Changes to a minibinder against a Bacillales FMN reductase

The target was an NADPH-dependent FMN reductase from Bacillales, of which the sequence shown may be a single domain.

Target sequence: MANVTIIYGGNSQRSRLKALHQKSEAAFKEEGHHVDSIFVHELPAEDLIHANFASEAIKEANVKVEQASLVVVITPVYKAAYSGILKTYLDLLPQKGLEGKTLLPLVLGGSFGHLLTIDYALKPVLSSLGATNILSGAYVLDSHIERADQEQFIISSDIQERIDGVLKLACEELNEK

Starting binder, 63 residues: QNDEVDDDEFKYFKDQFLGFAKEYRELKEKKGDGISTYYTIQLPLATEHFIKILRKHLRYLAQ

A model of the two together, with the target as the first chain:
């Protein structure tokens, strides 16, 4: 049993991006891990915008990251990169705040045009925070996820195999540590 | 640390790059010289990225 923290960089939980959160949370819980979630859009906007390092809400979120052995980073593709709100939160992590942790990026984009988002936009930021074990993750298309009903989503079989594979690898990393 | 890419991971990255290449070709056919400079800049970057993946896959196959 290990601690997993999911940093959810979406601006809302009503989008296809939530499917990645649901899938990840379920997978780690089924393996007996403790899962915390940080929904960045729910953190105080004034604290994010003004970089308030003294914020109690930000400090509470940062404790979840500190306690985690593995951190999942979920973000939509906005302007060929991760979301702006995700960055405002990552800016408030302590120096080397991801040191010693396994990182799993899961990214949702509209097309293959931004396939480099994980490797060229997100990984440089994560490595600057001390992360050395960043898994390949999954770049998922909007077309790979279908809204079934209310807040239920269907992930296409092709990309589901990839997502299940990287989640399995993440669980294997946790068992070795 | 991981200097190799196995068959499944290589297939994933190959499909990703081929998806990009298909999108690029379709946009070029539609817009010709009007294609966004973003895509013309991204093409060599995506190609370079895939070549690095290919080299790691070749190392895996050599073992």
């Amino acid at each position: 049993m290990a601690n997993v923290t999911i940093i959810y960089g979406g601006n809302s939980q009503r989008s296809r991006l939530k499917a990645l959160h649901q899938k990840s949370e379920a997978a780690f819980k089924e393996e007996g891990h403790h899962v915390d979630s940080i929904f960045v859009h729910e953190l105080p906007a004034e604290d994010l915008i003004h970089a308030n390092f003294a914020s109690e809400a930000i400090k509470e979120a940062n404790v979840k990251v500190e306690q985690a052995s593995l951190v999942v980073v979920i973000t939509p593709v906005y302007k060929a990169a991760y979301s702006g709100i995700l960055k405002t939160y990552l800016d408030l992590l302590p120096q080397k705040g991801l040191e010693g942790k396994t990182l799993l990026p899961l990214v949702l984009g509209g097309s293959f045009g931004h396939l480099l988002t994980i490797d060229y936009a997100l990984k440089p930021v994560l490595s600057s925070l001390g992360a050395t074990n960043i898994l390949s993750g999954a770049y998922v298309l909007d077309s790979h996820i279908e809204r079934a009903d209310q807040e239920q989503f269907i992930i296409s079989s092709d990309i589901q195999e990839r997502i299940d594979g990287v989640l399995k690898l993440a669980c294997e990393e946790l068992n070795e540590k | 640390q991981n200097d190799e890419v196995d068959d499944d991971e290589f297939k994933y990255f190959k499909d990703q790059f081929l998806g990009f290449a298909k999108e690029y070709r379709e946009l070029k056919e539609k817009k010709g010289d009007g294609i966004s400079t973003y895509y013309t800049i991204q093409l060599p970057l995506a190609t370079e990225h895939f070549i690095k993946i290919l080299r790691k896959h070749l190392r895996y196959l050599a073992q």

Every structure and every effect on binding described here was computed, and none was measured.

The first step combined three changes: phenylalanine 13 to lysine on the binder's first helix, and proline 44 to glycine and leucine 61 to lysine on its second. Phe13 had only grazed the target's Ser136, while Pro44 and Leu61 had no steady contact with the target. It was through these three changes together that the binder was modified, and its predicted affinity for the target rose, so all three were carried forward. In the model, Lys13 formed a salt bridge with the target's Asp119, while residues 44 and 61 still touched nothing. The new pairing of opposite charges may have helped, but the three changes were not separated.

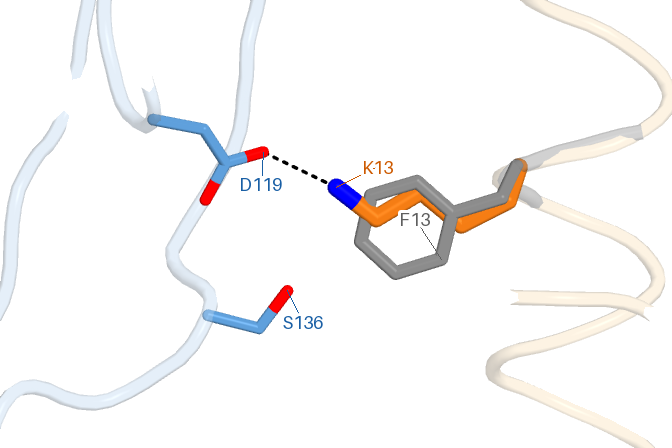
Phenylalanine 13 to lysine, with the old side chain in gray, the new one in orange and the target's Asp119 and Ser136 in blue. Dashes in these pictures mark polar contacts in a single prediction; a bond that most other predictions lack is treated as absent in the text.

The next step was phenylalanine 20 to valine, on the first helix. Phe20 had packed against Phe112, Gly113 and Leu115 of the target. The effect on the target was a probable impairment, and a large one, so phenylalanine was kept. Val20 still reached Phe112 and Leu115 but no longer packed on Gly113. The smaller side chain probably filled less of this greasy patch.

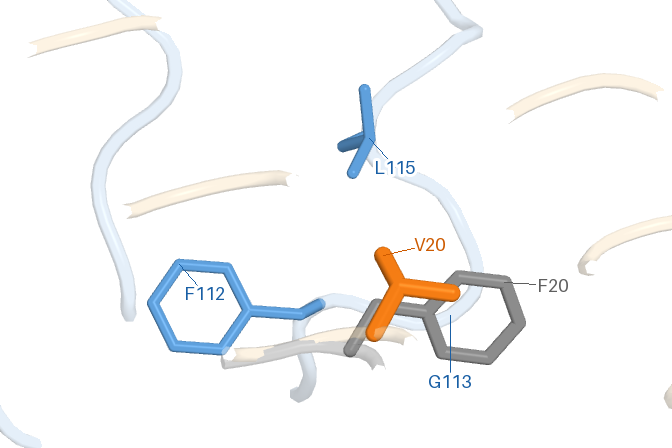
Phenylalanine 20 to valine, beside the target's Phe112, Gly113 and Leu115.

Tyrosine 38 to arginine followed, on the second helix. Tyr38 had packed on the target's Ala80 and His114 and hydrogen-bonded to His114. The change was likely a severe setback, and it was not kept. Arg38 had no steady contact with the target in the model. The loss of the aromatic ring, with a positive charge in its place, probably suited this spot poorly.

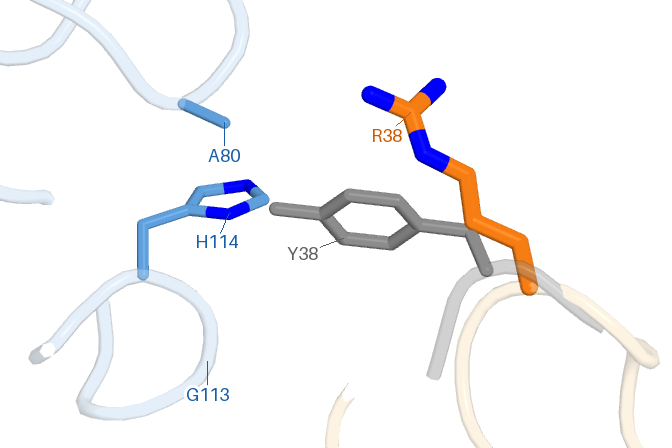
Tyrosine 38 to arginine, beside the target's Ala80, Gly113 and His114.

Three changes were then made at once: tyrosine 12 to leucine, phenylalanine 20 to tryptophan and alanine 46 to lysine. Tyr12, on the first helix, had hydrogen-bonded to the backbone of the target's Tyr139 and packed on Arg162. Phe20 had held its place against Phe112, Gly113 and Leu115, and Ala46, on the second helix, had only brushed Leu116. Relative to the best design so far, the three changes made the binder a much poorer predicted binder of the target, and they were dropped. The model settled on no reliable bound arrangement, so the contacts cannot say which change did the harm.

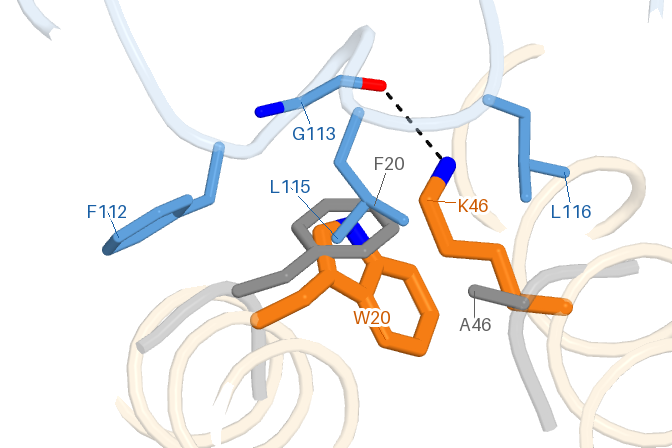
Phenylalanine 20 to tryptophan and alanine 46 to lysine, beside the target's Phe112, Gly113, Leu115 and Leu116.

Another triple step changed glutamine 16 to aspartate, phenylalanine 20 to valine and glutamate 23 to phenylalanine, all on the first helix. Gln16 had packed on the target's Phe112 and hydrogen-bonded to the backbone of Tyr139. Glu23 had packed on Ser111 and Phe112 and hydrogen-bonded to the backbone of Phe112. With these changes the binder likely ranked far below the best design so far, which stayed as it was. Again no trustworthy pose emerged. The valine had been harmful by itself, so it probably contributed, but the shares of the other two are unknown.

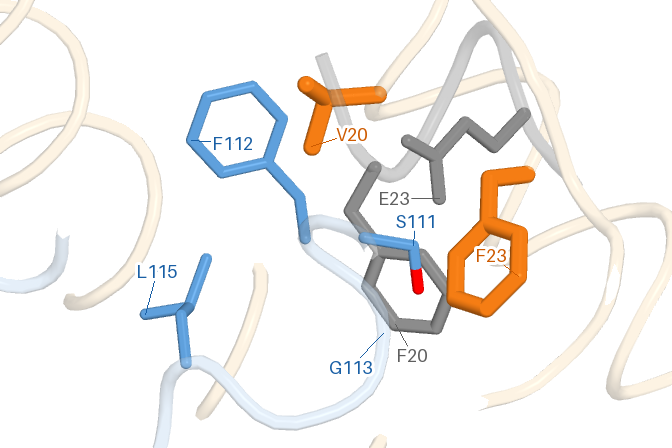
Glutamate 23 to phenylalanine and phenylalanine 20 to valine, beside the target's Ser111, Phe112, Gly113 and Leu115.

The same region was altered by glutamine 16 to alanine and glutamate 23 to glutamine, together with alanine 46 to glycine. The old residues had the contacts already described. It was through this trio that the binder was modified, and its predicted affinity for the target fell sharply; none of the three was kept. Ala16 still packed on Phe112 but had lost the hydrogen bond to Tyr139, as a side chain with no polar group must. Gln23 kept its bond to the backbone of Phe112, and Gly46 still only brushed Leu116. The combination hides which loss mattered.

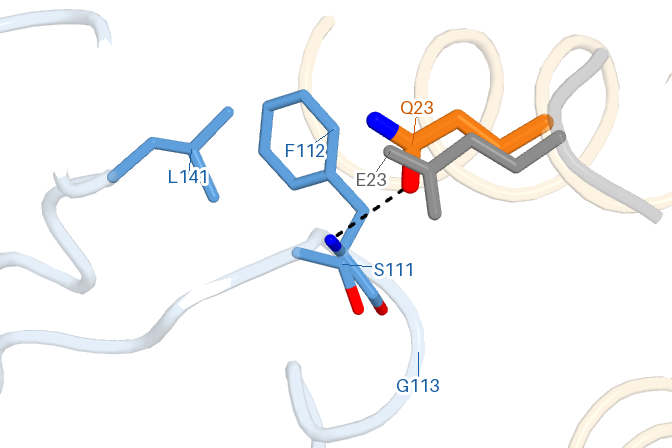
Glutamate 23 to glutamine, beside the target's Ser111, Phe112, Gly113 and Leu141.

Glutamate 23 to valine was then tried alone, removing the side chain that packed on Ser111 and Phe112 and bonded to the latter's backbone. The effect on the target was a probable wash, and glutamate stayed. Val23 made only faint contact with Ser111, Phe112 and Gly113, and Gln16 lost its bond to Tyr139. The contacts do not explain why so little changed, though they suggest that the acid at 23 was not essential.

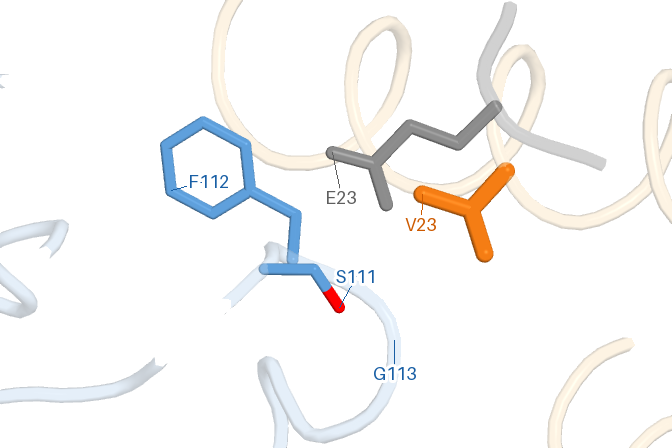
Glutamate 23 to valine, beside the target's Ser111, Phe112 and Gly113.

The following step joined tyrosine 12 to asparagine, phenylalanine 17 to tryptophan and histidine 49 to tyrosine. Tyr12 had its contacts with Tyr139 and Arg162; Phe17, on the first helix, had just touched Leu115; His49, on the second, had packed on Leu116, Asp119 and Tyr120 and hydrogen-bonded to Asp119. The set was likely a setback, and it was discarded. Asn12 kept its packing on Arg162 but not its bond to Tyr139, and the salt bridge from Lys13 to Asp119 disappeared. Tyr49 reproduced the contacts of His49, and Trp17 those of Phe17. The lost polar contacts may account for the decline, but no single change can be blamed.

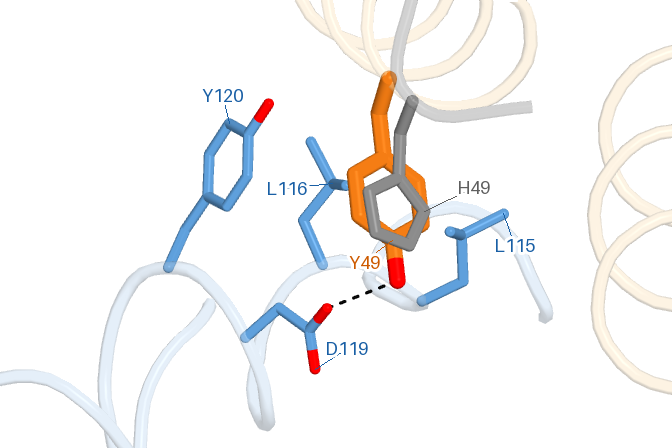
Histidine 49 to tyrosine, beside the target's Leu115, Leu116, Asp119 and Tyr120.

Phenylalanine 17 to glutamine came next, at a residue with only slight contact with the target's Leu115. Relative to the best design so far, the change made the binder a much poorer predicted binder of the target, and phenylalanine was retained. No dependable pose was obtained. So light a contact does not explain so large a loss; a polar side chain may simply have been unsuitable where a greasy one had been.

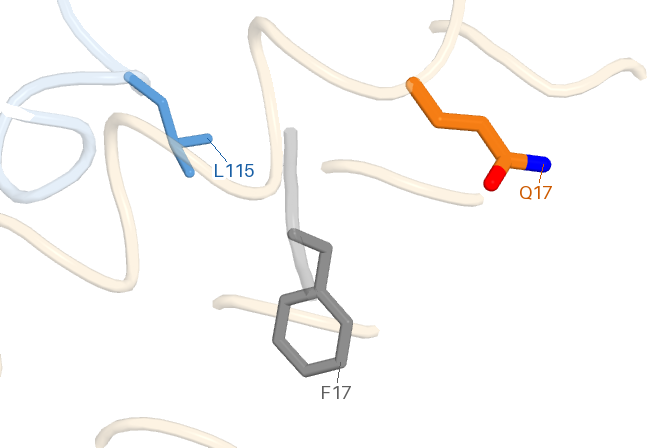
Phenylalanine 17 to glutamine, laid onto the earlier design's pose, beside the target's Leu115.

Tyrosine 12 to glutamate tested that position alone, where the tyrosine had bonded to the backbone of Tyr139 and packed on Arg162. With this change the binder likely ranked far below the best design so far, and it was rejected. Glu12 kept both contacts and even added a salt bridge with Arg162. However, Glu9 of the binder lost its own salt bridge with Arg162 and its hydrogen bond to Ser136. The second acid may have competed with Glu9 for the same arginine.

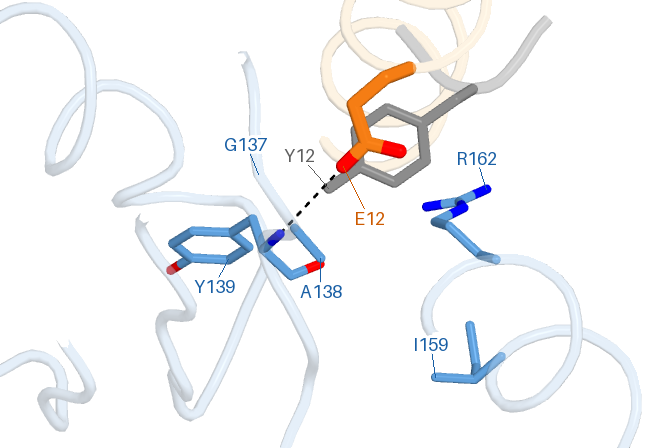
Tyrosine 12 to glutamate, beside the target's Gly137, Ala138, Tyr139, Ile159 and Arg162.

Glutamine 16 to leucine was a single change on the first helix. Gln16 had packed on Phe112 and bonded to the backbone of Tyr139. It was through this change that the binder was modified, and its predicted affinity for the target rose; Leu16 was carried forward. The leucine gave up the hydrogen bond but packed on both Phe112 and Tyr139, and Glu23 gained a hydrogen bond to Ser111. A greasy side chain probably suited these two aromatic neighbors better.

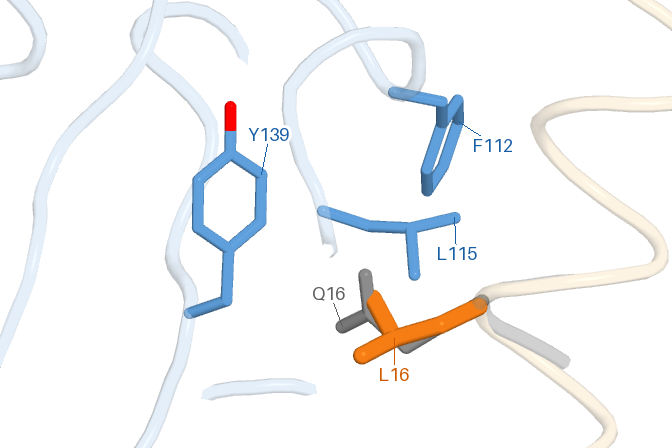
Glutamine 16 to leucine, beside the target's Phe112, Leu115 and Tyr139.

Lysine 52 to arginine followed on the second helix, where the lysine had no steady contact with the target. The effect on the target was a probable wash, and lysine stayed. Arg52 formed a hydrogen bond to Tyr120, but Glu23 lost its bond to Ser111. One may have offset the other.

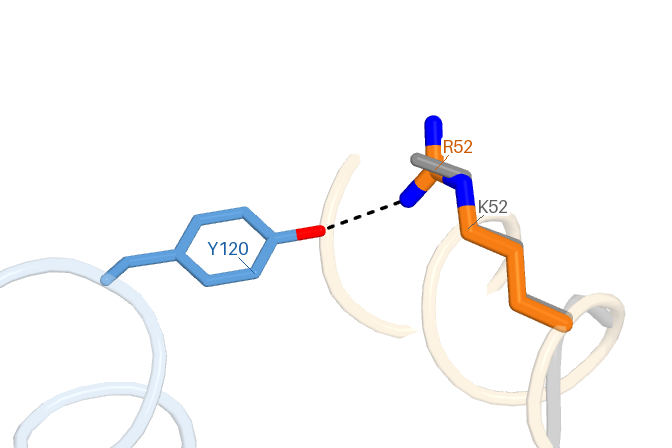
Lysine 52 to arginine, beside the target's Tyr120.

Another step combined lysine 13 to phenylalanine, leucine 16 to glutamine and leucine 45 to arginine. Lys13 had its salt bridge with Asp119, Leu16 its packing on Phe112 and Tyr139, and Leu45, on the second helix, slight contact with Leu116 and Tyr120. The combination was likely a severe setback, and it was not adopted. Phe13 merely grazed Ser136 and Arg162, Gln16 regained its bond to the backbone of Tyr139, and Arg45 packed on Tyr120. Losing the charge pair with Asp119 may have hurt, though the three effects cannot be separated.

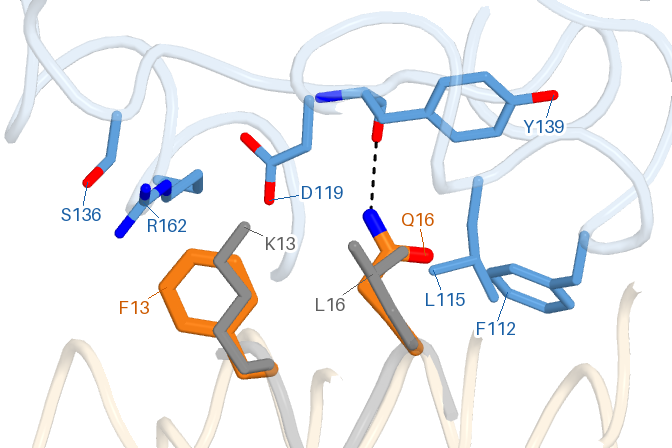
Leucine 16 to glutamine and lysine 13 to phenylalanine, beside the target's Phe112, Leu115, Asp119, Ser136, Tyr139 and Arg162.

Tyrosine 12 to threonine, lysine 13 to glutamine and histidine 49 to tyrosine were then made together, at three residues with the contacts already given. Relative to the best design so far, they made the binder a poorer predicted binder of the target, and all were set aside. Thr12 still packed on Arg162 but lost its bond to Tyr139, uncharged Gln13 had no steady contact, and Tyr49 again matched the contacts of His49. The missing contacts at 12 and 13 are the likelier cause, without proof for either.

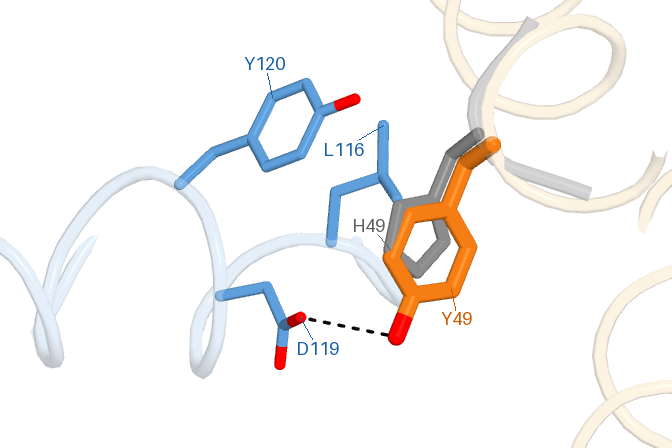
Histidine 49 to tyrosine, beside the target's Leu116, Asp119 and Tyr120.

The next trio, all on the first helix, was glutamate 9 to methionine, phenylalanine 20 to tyrosine and glutamate 23 to arginine. Glu9 had hydrogen-bonded to Ser136 and formed a salt bridge with Arg162; Phe20 and Glu23 had the contacts already described. With these changes the binder likely ranked far below the best design so far, which was left unaltered. Met9 only packed on Ser136, Tyr20 kept all of the packing of Phe20, and Arg23 made faint contact with Ser111 and Gly113. An uncharged methionine cannot pair with Arg162, which may be part of the loss.

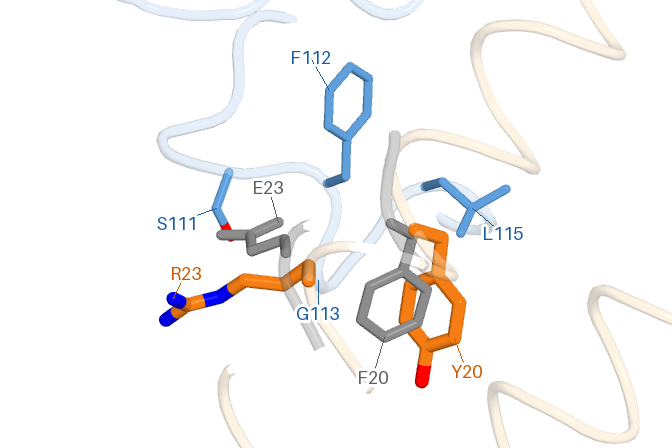
Phenylalanine 20 to tyrosine and glutamate 23 to arginine, beside the target's Ser111, Phe112, Gly113 and Leu115.

Aspartate 8 to glutamate was a change on the first helix at a residue without steady contact with the target. It was likely a wash, and aspartate was kept. Glu8 touched nothing either, and the negative charge was unchanged, which fits the flat result.

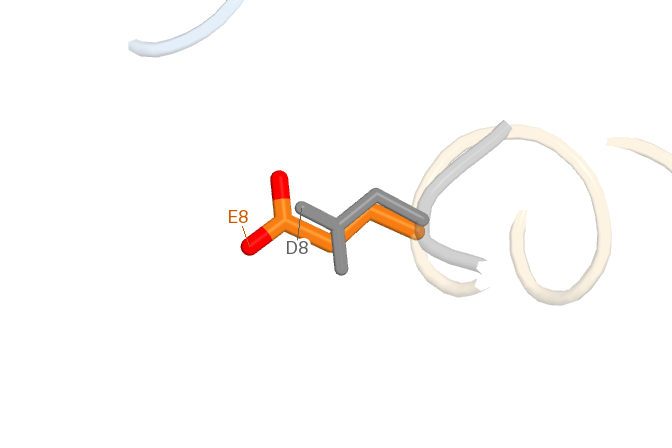
Aspartate 8 to glutamate, with no target residue close enough to be drawn.

The overall best was therefore the design carrying lysine 13, leucine 16, glycine 44 and lysine 61, predicted to bind far better than the starting binder.

Best design: QNDEVDDDEFKYKKDLFLGFAKEYRELKEKKGDGISTYYTIQLGLATEHFIKILRKHLRYKAQ

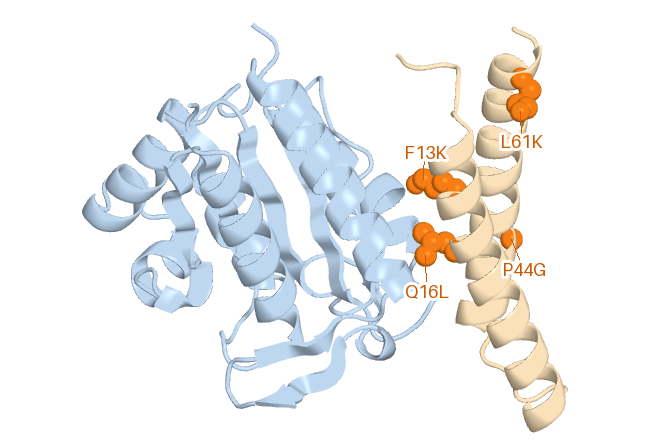
The whole complex, with the target in pale blue, the binder in pale orange and the side chains that differ from the start as orange spheres.

The predictions favor a binder whose first helix brings greasy side chains to the target's Phe112, Gly113, Leu115 and Tyr139. Position 20 wanted a full phenylalanine, since valine alone was costly, and position 16 favored leucine over glutamine. Phenylalanine 17 was also worth keeping, despite its slight contact. Tyrosine suited position 12, beside Tyr139 and Arg162, and position 38, beside Ala80 and His114; a charged replacement at either was very damaging. Charge seemed useful where it met its opposite: glutamate 9 with Arg162 and lysine 13 with Asp119, although both were only ever changed in company. Histidine 49 also met Asp119, and tyrosine there kept the contacts but appeared only in weaker combinations. Position 23 tolerated valine, and positions 8 and 52 tolerated close relatives. What to avoid, on these predictions, is shrinking the aromatic at 20, putting a second acid near Arg162, or counting on one new hydrogen bond to improve binding.